# A minibinder for an actinomycete aminotransferase-fold enzyme

Our target was an aminotransferase class I/II-fold pyridoxal phosphate-dependent enzyme from Actinomycetes.

Target sequence: MNTSPVAQAVIGGKLIANDFSLVAANRRERELYAANLRAITDGLAARFPAGEISWTVPSGGFFVVVTVPFPVDDVLLEKSAHEYGVLWTPMSHFYDGDTPIHALRLSCSAVTPAQIEAALNRFAALITDQLP

Starting binder: SDPIDLMGPIDPAKSDEEIVEEVLEQARIPVPSGEPMRIKVPLSNGEVLILRVDENGNVTVIERR

In silico complex, binder last:
């Protein structure tokens, strides 16, 4: 029987389990990601001040989940990539089923501050085009 | 003309354990009480990591396909 720490550690619906060695190894990456995460969330707030969309931010990480008032699918992703020049992940990619999900994920892990600003401009143009 | 990529592709060279911690820590995915669920995690090379979350919140790697 293999009692691997990941399979035996309770992770699921609770806050992320603390793996001391993983946390220590990622300190510098977490600091970089925190700055990029603030740039994304501040940039969203600046572009959508009336609450047209909403977003959540995990306490530690490099993803922002954005909720929108329209379904998000691969057709919208293709339009975003082709017509607006920005790629992101539909939240439906993480789940089985065919029910539309009104959410997408933005990652800040592989981008510079200049790329974040440009990406948010392109993203805002797409979202504004889709808003009722 | 090149899209700016905010997908954050997950590196397939990472261990299954590292991927699980990255995904769950970052997304705080809710787990329905009493119901196991499956989560698909696409990797940058086109592989998909399939996870099962049981009713107690324990995560098991089912397969990488």
């Amino acid at each position: 029987m293999n009692t691997s720490p990941v399979a035996q550690a309770v992770i699921g619906g609770k806050l992320i389990a603390n793996d001391f060695s993983l946390v220590a190894a990622n300190r510098r990456e977490r600091e970089l990601y925190a700055a990029n995460l603030r740039a994304i969330t501040d940039g969203l707030a600046a572009r959508f001040p009336a609450g047209e969309i909403s977003w959540t931010v995990p306490s530690g990480g490099f993803f922002v989940v954005v909720t929108v008032p329209f379904p998000v699918d691969d057709v919208l992703l293709e339009k975003s990539a082709h017509e607006y020049g920005v790629l992101w992940t539909p939240m439906s990619h993480f789940y089985d089923g065919d029910t539309p999900i009104h959410a997408l994920r933005l990652s800040c892990s592989a981008v510079t501050p200049a790329q974040i600003e440009a990406a948010l401009n392109r993203f805002a143009a797409l979202i504004t085009d889709q808003l009722p | 003309s090149d899209p700016i990529d905010l997908m954050g592709p997950i590196d397939p060279a990472k261990s299954d354990e590292e991927i699980v911690e990255e995904v769950l820590e970052q997304a705080r995915i809710p787990v329905p009480s009493g119901e196991p669920m499956r989560i698909k995690v696409p990797l940058s090379n086109g592989e998909v990591l399939i996870l099962r979350v049981d009713e107690n919140g324990n995560v098991t790697v089912i397969e990488r396909r």

Every structure and every effect on binding described here was computed, and none was measured.

## The binder's loops, helix and second strand

We begin with binder asparagine 56 to lysine, which gave a mutant predicted to bind about as tightly as the starting design. Asn56 sat in a loop and had no lasting contact with the target, and the longer lysine only grazed target Val6. The pose shifted, and binder Gln26 came away from target Phe62. The starting sequence remained our working design.

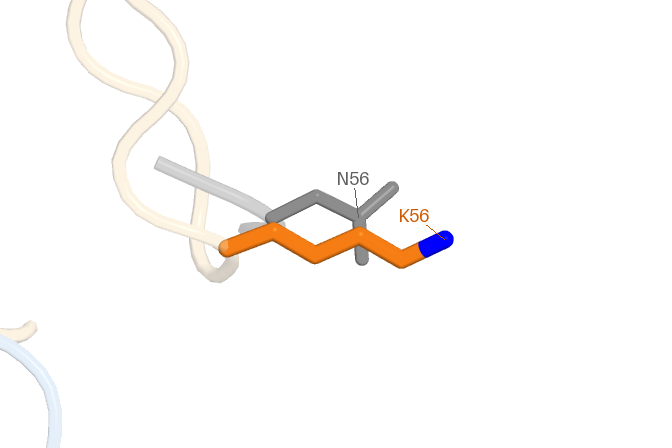
Binder asparagine 56 to lysine, with the old binder laid onto the new pose, the old side chain gray and the new one orange; target residues, blue in these close-ups, are too distant to appear here. Throughout, dashed lines are the polar contacts of just the one model drawn; the text follows the consensus of the predictions, so the two can differ.

With glutamate 17 to lysine and valine 53 to threonine applied, predicted binding was roughly maintained. One mutation reversed a charge in the binder's first helix, and the other added a hydroxyl to its second strand. The pose moved, but neither position engaged the target steadily before or after, which may explain the indifference. Neither mutation was kept.

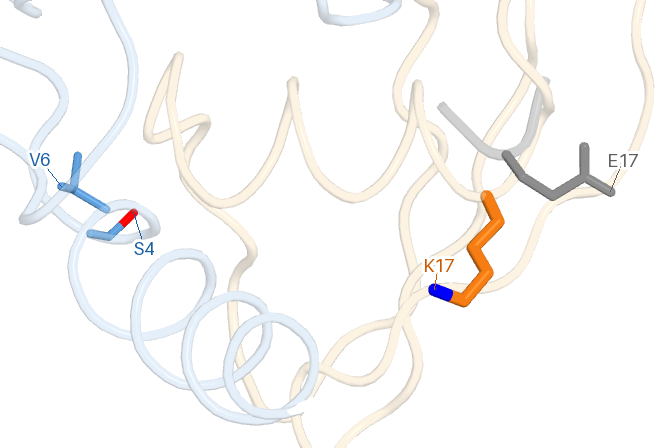
Binder glutamate 17 to lysine, with target Ser4 and Val6.

## The N-terminal loop, first helix and first strand

The verdict on leucine 6 to asparagine with arginine 28 to tyrosine was a large predicted setback. Leu6, in the binder's N-terminal loop, had rested against target Val86, Leu106, Val111 and Ala119, while its backbone hydrogen-bonded to the backbones of target Leu87 and Ser107. Arg28, in the helix, had hydrogen-bonded to target Ser59. The mutant could not be placed reliably, so we had no new contacts to inspect. A polar amide would probably suit that greasy pocket poorly, although the tyrosine may also have contributed.

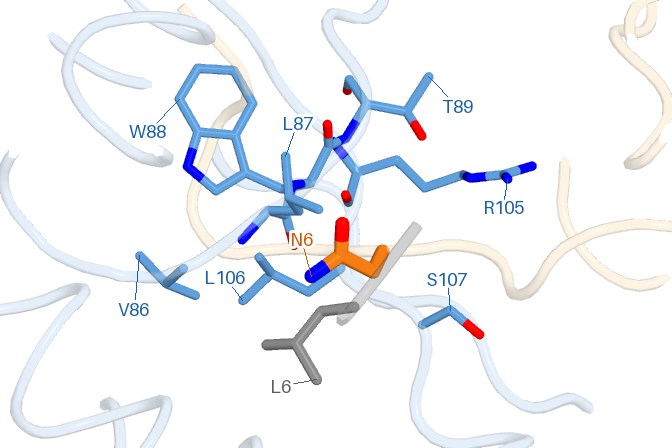
Binder leucine 6 to asparagine, laid onto the earlier pose, with target residues including Val86, Leu87, Leu106 and Ser107.

Next came glutamate 22 to tryptophan with lysine 40 to methionine, and the result was predicted to be a looser binder. Glu22, in the helix, had leaned on target Phe62. Lys40, in the first strand, had paired its backbone with that of target Phe94 and formed a salt bridge with target Asp96. Methionine has no charge to offer that aspartate, and tryptophan adds considerable bulk, but without a dependable pose we could not separate the two effects.

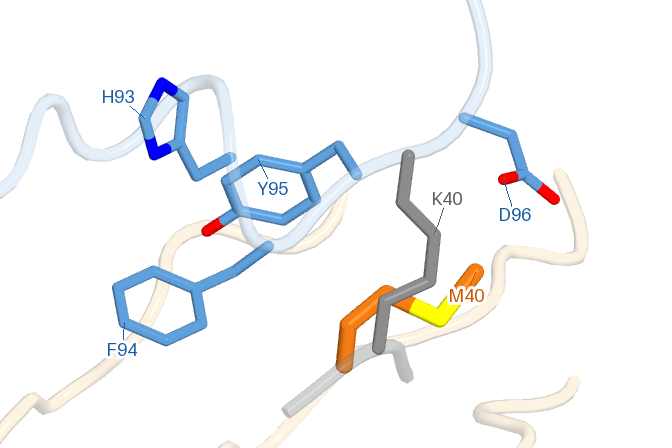
Binder lysine 40 to methionine, with target His93, Phe94, Tyr95 and Asp96.

With leucine 6 to asparagine and glutamine 26 to proline applied, predicted binding was sharply reduced, and the binder's placement was again uncertain. Gln26 had lain against target Gly61 and Phe62. Proline lacks the backbone NH that a helix uses for hydrogen bonding, so it may have distorted this stretch. The leucine that filled the nonpolar pocket was also gone, and either change could have been responsible.

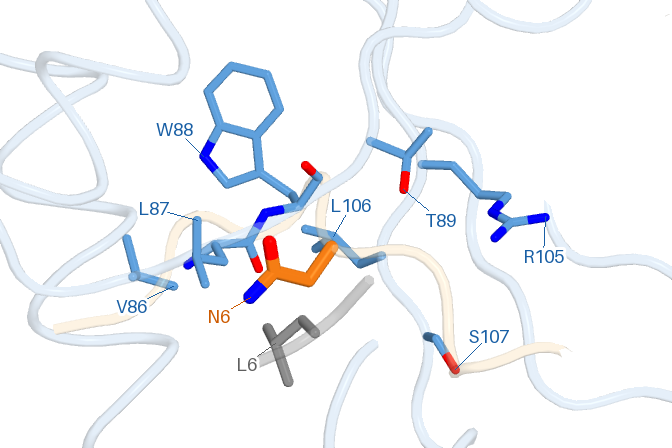
Binder leucine 6 to asparagine, overlaid on the earlier pose, with target residues including Val86, Leu87 and Leu106.

For leucine 6 to valine with lysine 40 to tyrosine, the prediction was a severe setback, with no trustworthy complex. Valine is still hydrophobic but reaches less far than leucine, and tyrosine cannot form a salt bridge with target Asp96. Both were plausible costs, and we stayed with the starting design.

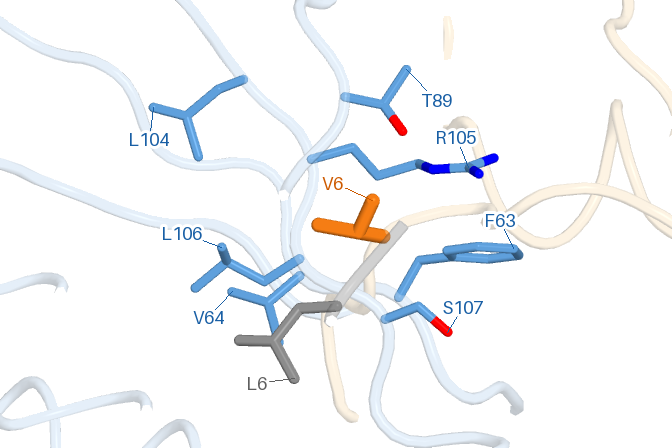
Binder leucine 6 to valine, laid onto the earlier pose, with target residues including Phe63, Arg105, Leu106 and Ser107.

We then evaluated methionine 7 to aspartate with proline 30 to leucine, and the mutant was predicted to bind far more tightly. Met7 had touched target Leu87 and Trp88 and hydrogen-bonded through its backbone to target Arg105. Asp7 stayed against Trp88, formed a salt bridge with Arg105 and hydrogen-bonded to target Thr89 and Ser107, so a carboxylate seemed well matched to this polar, positively charged spot. In the helix, Pro30 had made no steady contact, whereas Leu30 settled on a largely nonpolar patch of target Val65, Met91, Tyr95 and Ala103.

The pose shifted as well. Binder Glu22 moved from target Phe62 to Phe63, binder Gln26 left target Gly61 and gained Met91 and Phe94, and binder Leu6 lost touch with target Val111. Neither mutation was tested alone, so the credit belonged to the pair, and this mutant became the working design.

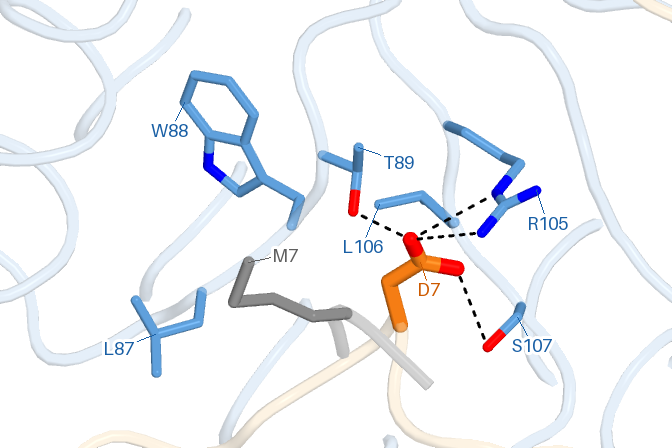
Binder methionine 7 to aspartate, with target residues including Trp88, Thr89, Arg105 and Ser107.

## Around target Phe94 and Pro58

With valine 23 to alanine applied, computed binding fell steeply below that of the working design. From the binder's helix, Val23 had pressed against target Phe94, and alanine no longer held that contact. Its methyl group was presumably too short to reach the ring. We kept valine.

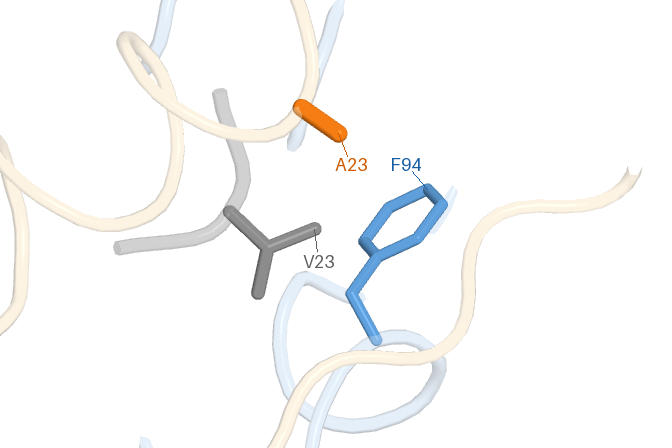
Binder valine 23 to alanine, with target Phe94.

The summary for isoleucine 29 to tyrosine was a major predicted setback. Ile29, also in the helix, had nestled against target Thr56, Pro58 and Val65. Tyrosine retained the threonine and proline but lost Val65, suggesting that a long, flat ring fitted this surface less well than a compact, branched side chain.

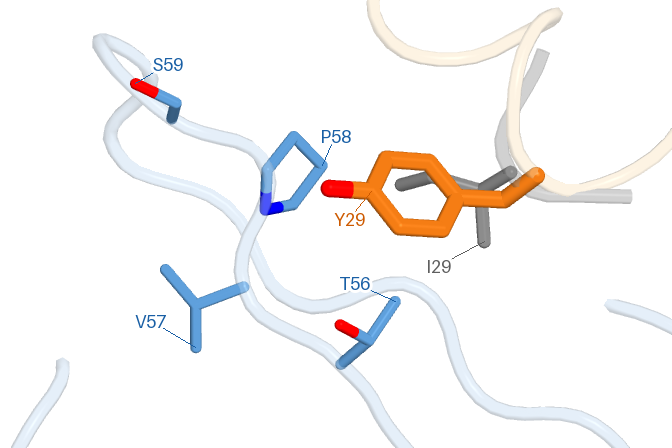
Binder isoleucine 29 to tyrosine, with the old binder laid onto the new pose and target Thr56, Val57, Pro58 and Ser59 drawn.

Lysine 40 to isoleucine with proline 42 to isoleucine came next, and the mutant was predicted to be a much looser binder. In the working design, Lys40 lay along target Phe94, Tyr95 and Asp96, still paired with the Phe94 backbone, and Pro42 touched Phe94 too. No reliable pose emerged for the mutant. Branched side chains may have disturbed the fit of this strand, though we could not tell which position mattered.

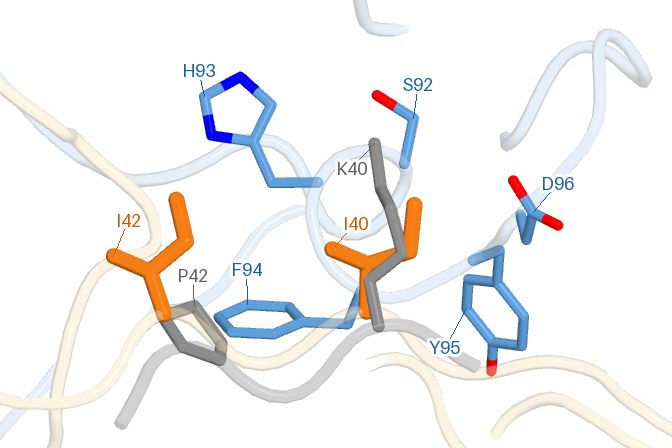
Binder lysine 40 to isoleucine and proline 42 to isoleucine, laid onto the earlier pose, with target Ser92 through Asp96.

## The loop and helix around target Arg105

With leucine 6 to valine and isoleucine 10 to methionine applied, predicted binding was about the same. Val6 kept the backbone hydrogen bonds to target Leu87 and Ser107 and still touched Leu106, but it no longer reached Val86 or Ala119. Ile10, further along the loop, had rested on target Ser107, while Met10 found no steady partner. Binder Asp7 also lost its hydrogen bond to that serine. These losses did not explain the neutral result, and the working design stayed as it was.

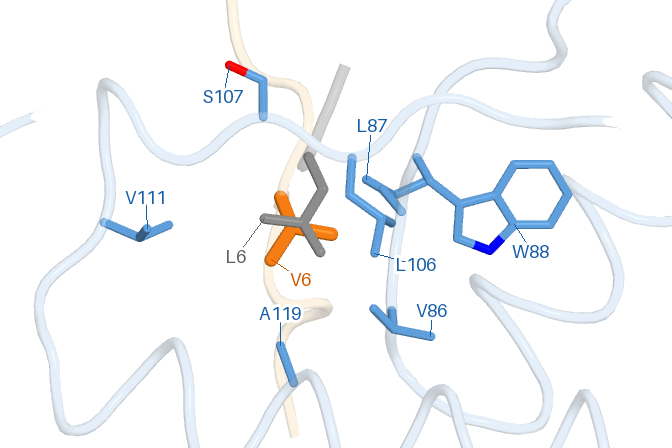
Binder leucine 6 to valine, with target residues including Val86, Leu106, Val111 and Ala119.

The verdict on aspartate 7 to lysine with leucine 30 to aspartate was a large predicted setback, and the binder could not be positioned with confidence. Lysine would put a positive charge beside target Arg105, where the salt bridge had been. Aspartate would bring a carboxylate to the patch around target Val65 and Met91. Either mismatch could have accounted for the loss.

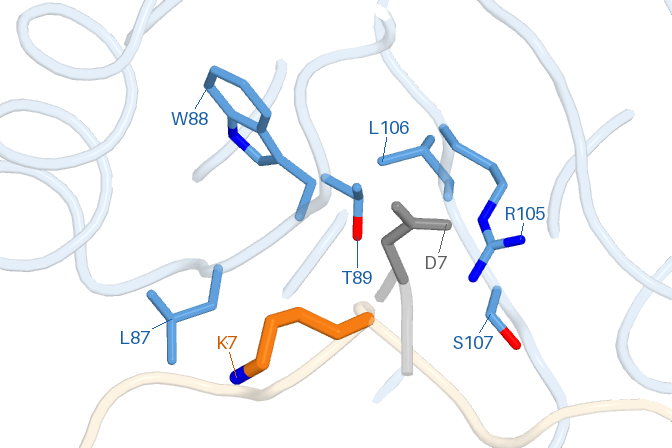
Binder aspartate 7 to lysine, with target residues including Thr89, Arg105 and Ser107.

We next examined isoleucine 10 to tryptophan with glutamine 26 to glutamate, which gave a binder predicted to be looser. Trp10 did not keep isoleucine's contact with target Ser107. Gln26 had packed against target Phe63, Met91 and Phe94 and hydrogen-bonded to Arg105. Glu26 turned that bond into a salt bridge but lost Phe94. Holding a charge among nonpolar neighbors may have cost more than the bridge returned, although the tryptophan could also have been responsible.

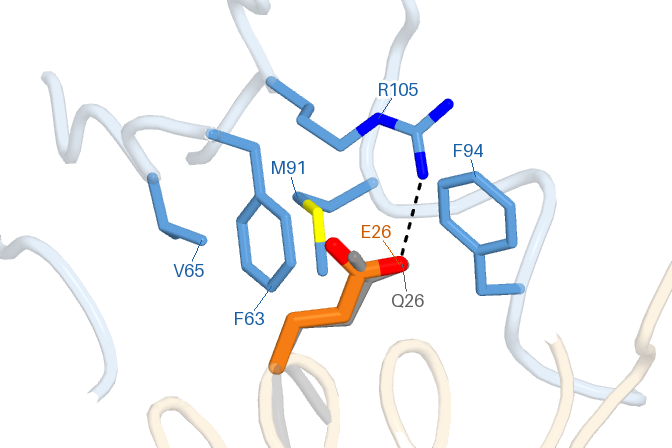
Binder glutamine 26 to glutamate, with target Phe63, Val65, Met91, Phe94 and Arg105.

With glycine 8 to glutamate applied, predicted binding was enhanced. Gly8 had only brushed target Ser107 and Ser109, and Glu8 added an equally faint contact with target Arg105, so the contacts explained little. A negative charge near the arginine may have helped, as might a less flexible loop. Glu8 joined the working design.

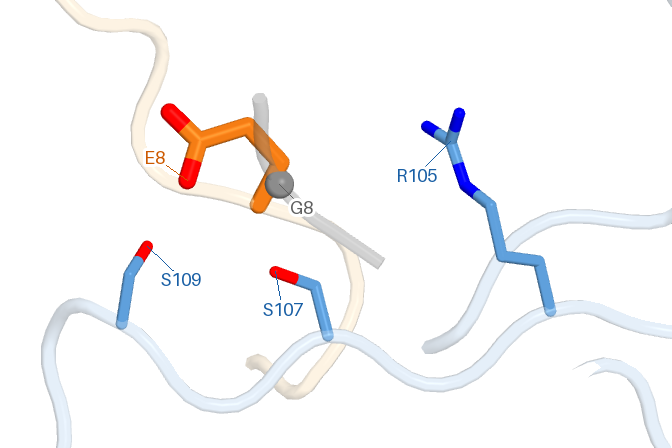
Binder glycine 8 to glutamate, with target Arg105, Ser107 and Ser109.

For alanine 27 to valine, the prediction was a setback. Ala27, in the helix, had sat against target Tyr95 and hydrogen-bonded to it through the backbone. Valine kept the packing but lost the hydrogen bond, perhaps because its extra bulk held the tyrosine away. We retained alanine.

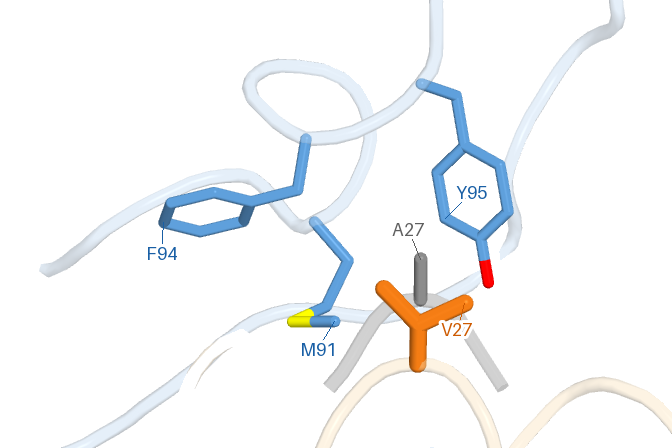
Binder alanine 27 to valine, with target Met91, Phe94 and Tyr95.

Leucine 6 to valine was then evaluated alone, and the mutant was predicted to bind far more loosely. The backbone hydrogen bonds survived and Val6 touched target Leu106 and Ser107, but Val86 and Ala119 were out of reach, suggesting an underfilled pocket. The same losses had come with a neutral result when the binder carried Met10 and Gly8. The cost therefore seemed to depend on the rest of the loop, in a way the contacts did not reveal. Leu6 stayed.

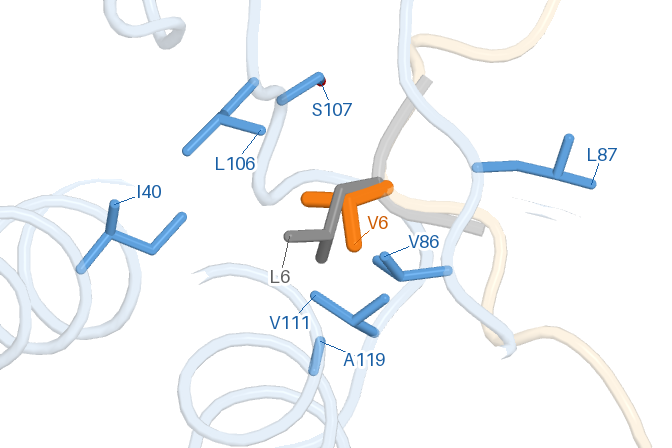
Binder leucine 6 to valine, with target residues including Ile40, Val86, Leu106, Val111 and Ala119.

## The helix and third strand

With leucine 24 to isoleucine and valine 59 to isoleucine applied, predicted binding improved. Position 24, in the helix, had no steady target contact in either form. In the third strand, Val59 had touched target Val6 and Ile59 did not, and binder Arg65 lost a salt bridge with target Asp96. The contacts thus offered no explanation, though subtle repacking within the binder was possible. Both mutations were carried forward.

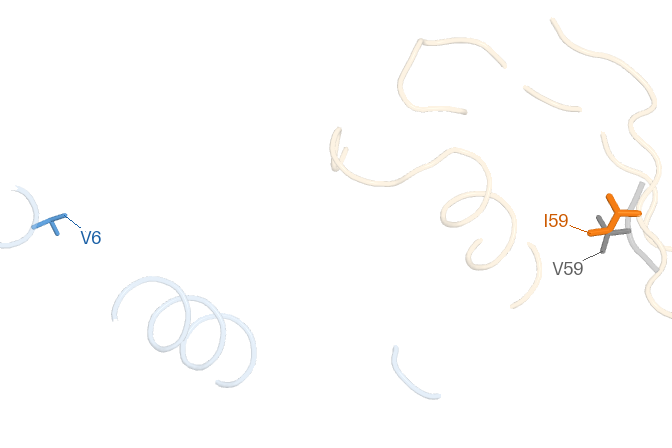
Binder valine 59 to isoleucine, with target Val6.

## What the predictions favor

That mutant was the best design overall. It carried Asp7, Glu8, Ile24, Leu30 and Ile59, had a confidently modelled interface, and was predicted to bind far better than the starting design.

Final binder: SDPIDLDEPIDPAKSDEEIVEEVIEQARILVPSGEPMRIKVPLSNGEVLILRVDENGNITVIERR

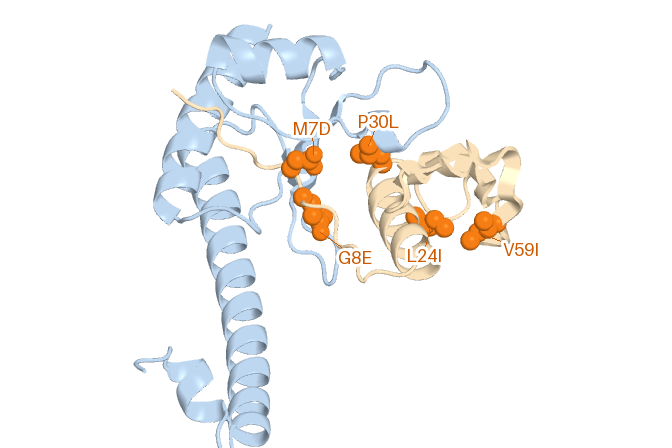
The final complex, with the target pale blue, the binder pale orange and the side chains that differ from the start as orange spheres.

The predictions favored an N-terminal loop whose backbone paired with target Gly85, Leu87 and Ser107. Binder Ile4 lay against target Ala118, Ala119 and Arg122, and Leu6 filled the nonpolar pocket at target Val86, Leu106, Val111 and Ala119, where neither shorter nor polar replacements brought a gain. Near target Arg105 they favored acidic side chains, with Asp7 forming the salt bridge and Glu8 close by.

Along the binder's helix, they favored closely fitted, uncharged side chains: Val23 on target Phe94, Gln26 reaching Phe63, Met91 and Arg105, a small Ala27 against Tyr95, a branched Ile29 on Thr56, Pro58 and Val65, and a hydrophobic Leu30 on Met91, Tyr95 and Ala103. The binder's first strand completed the interface, with the backbones of Arg38 and Lys40 pairing with target Asp96 and Phe94, Arg38 forming a salt bridge to Asp96, and Pro42 resting on Phe94.

The predictions argued against shrinking binder position 23 or enlarging positions 27 and 29. Less directly, since these mutations came in pairs, they argued against a positive charge at 7, an acid at 26 or 30, a proline at 26, and the loss of Lys40.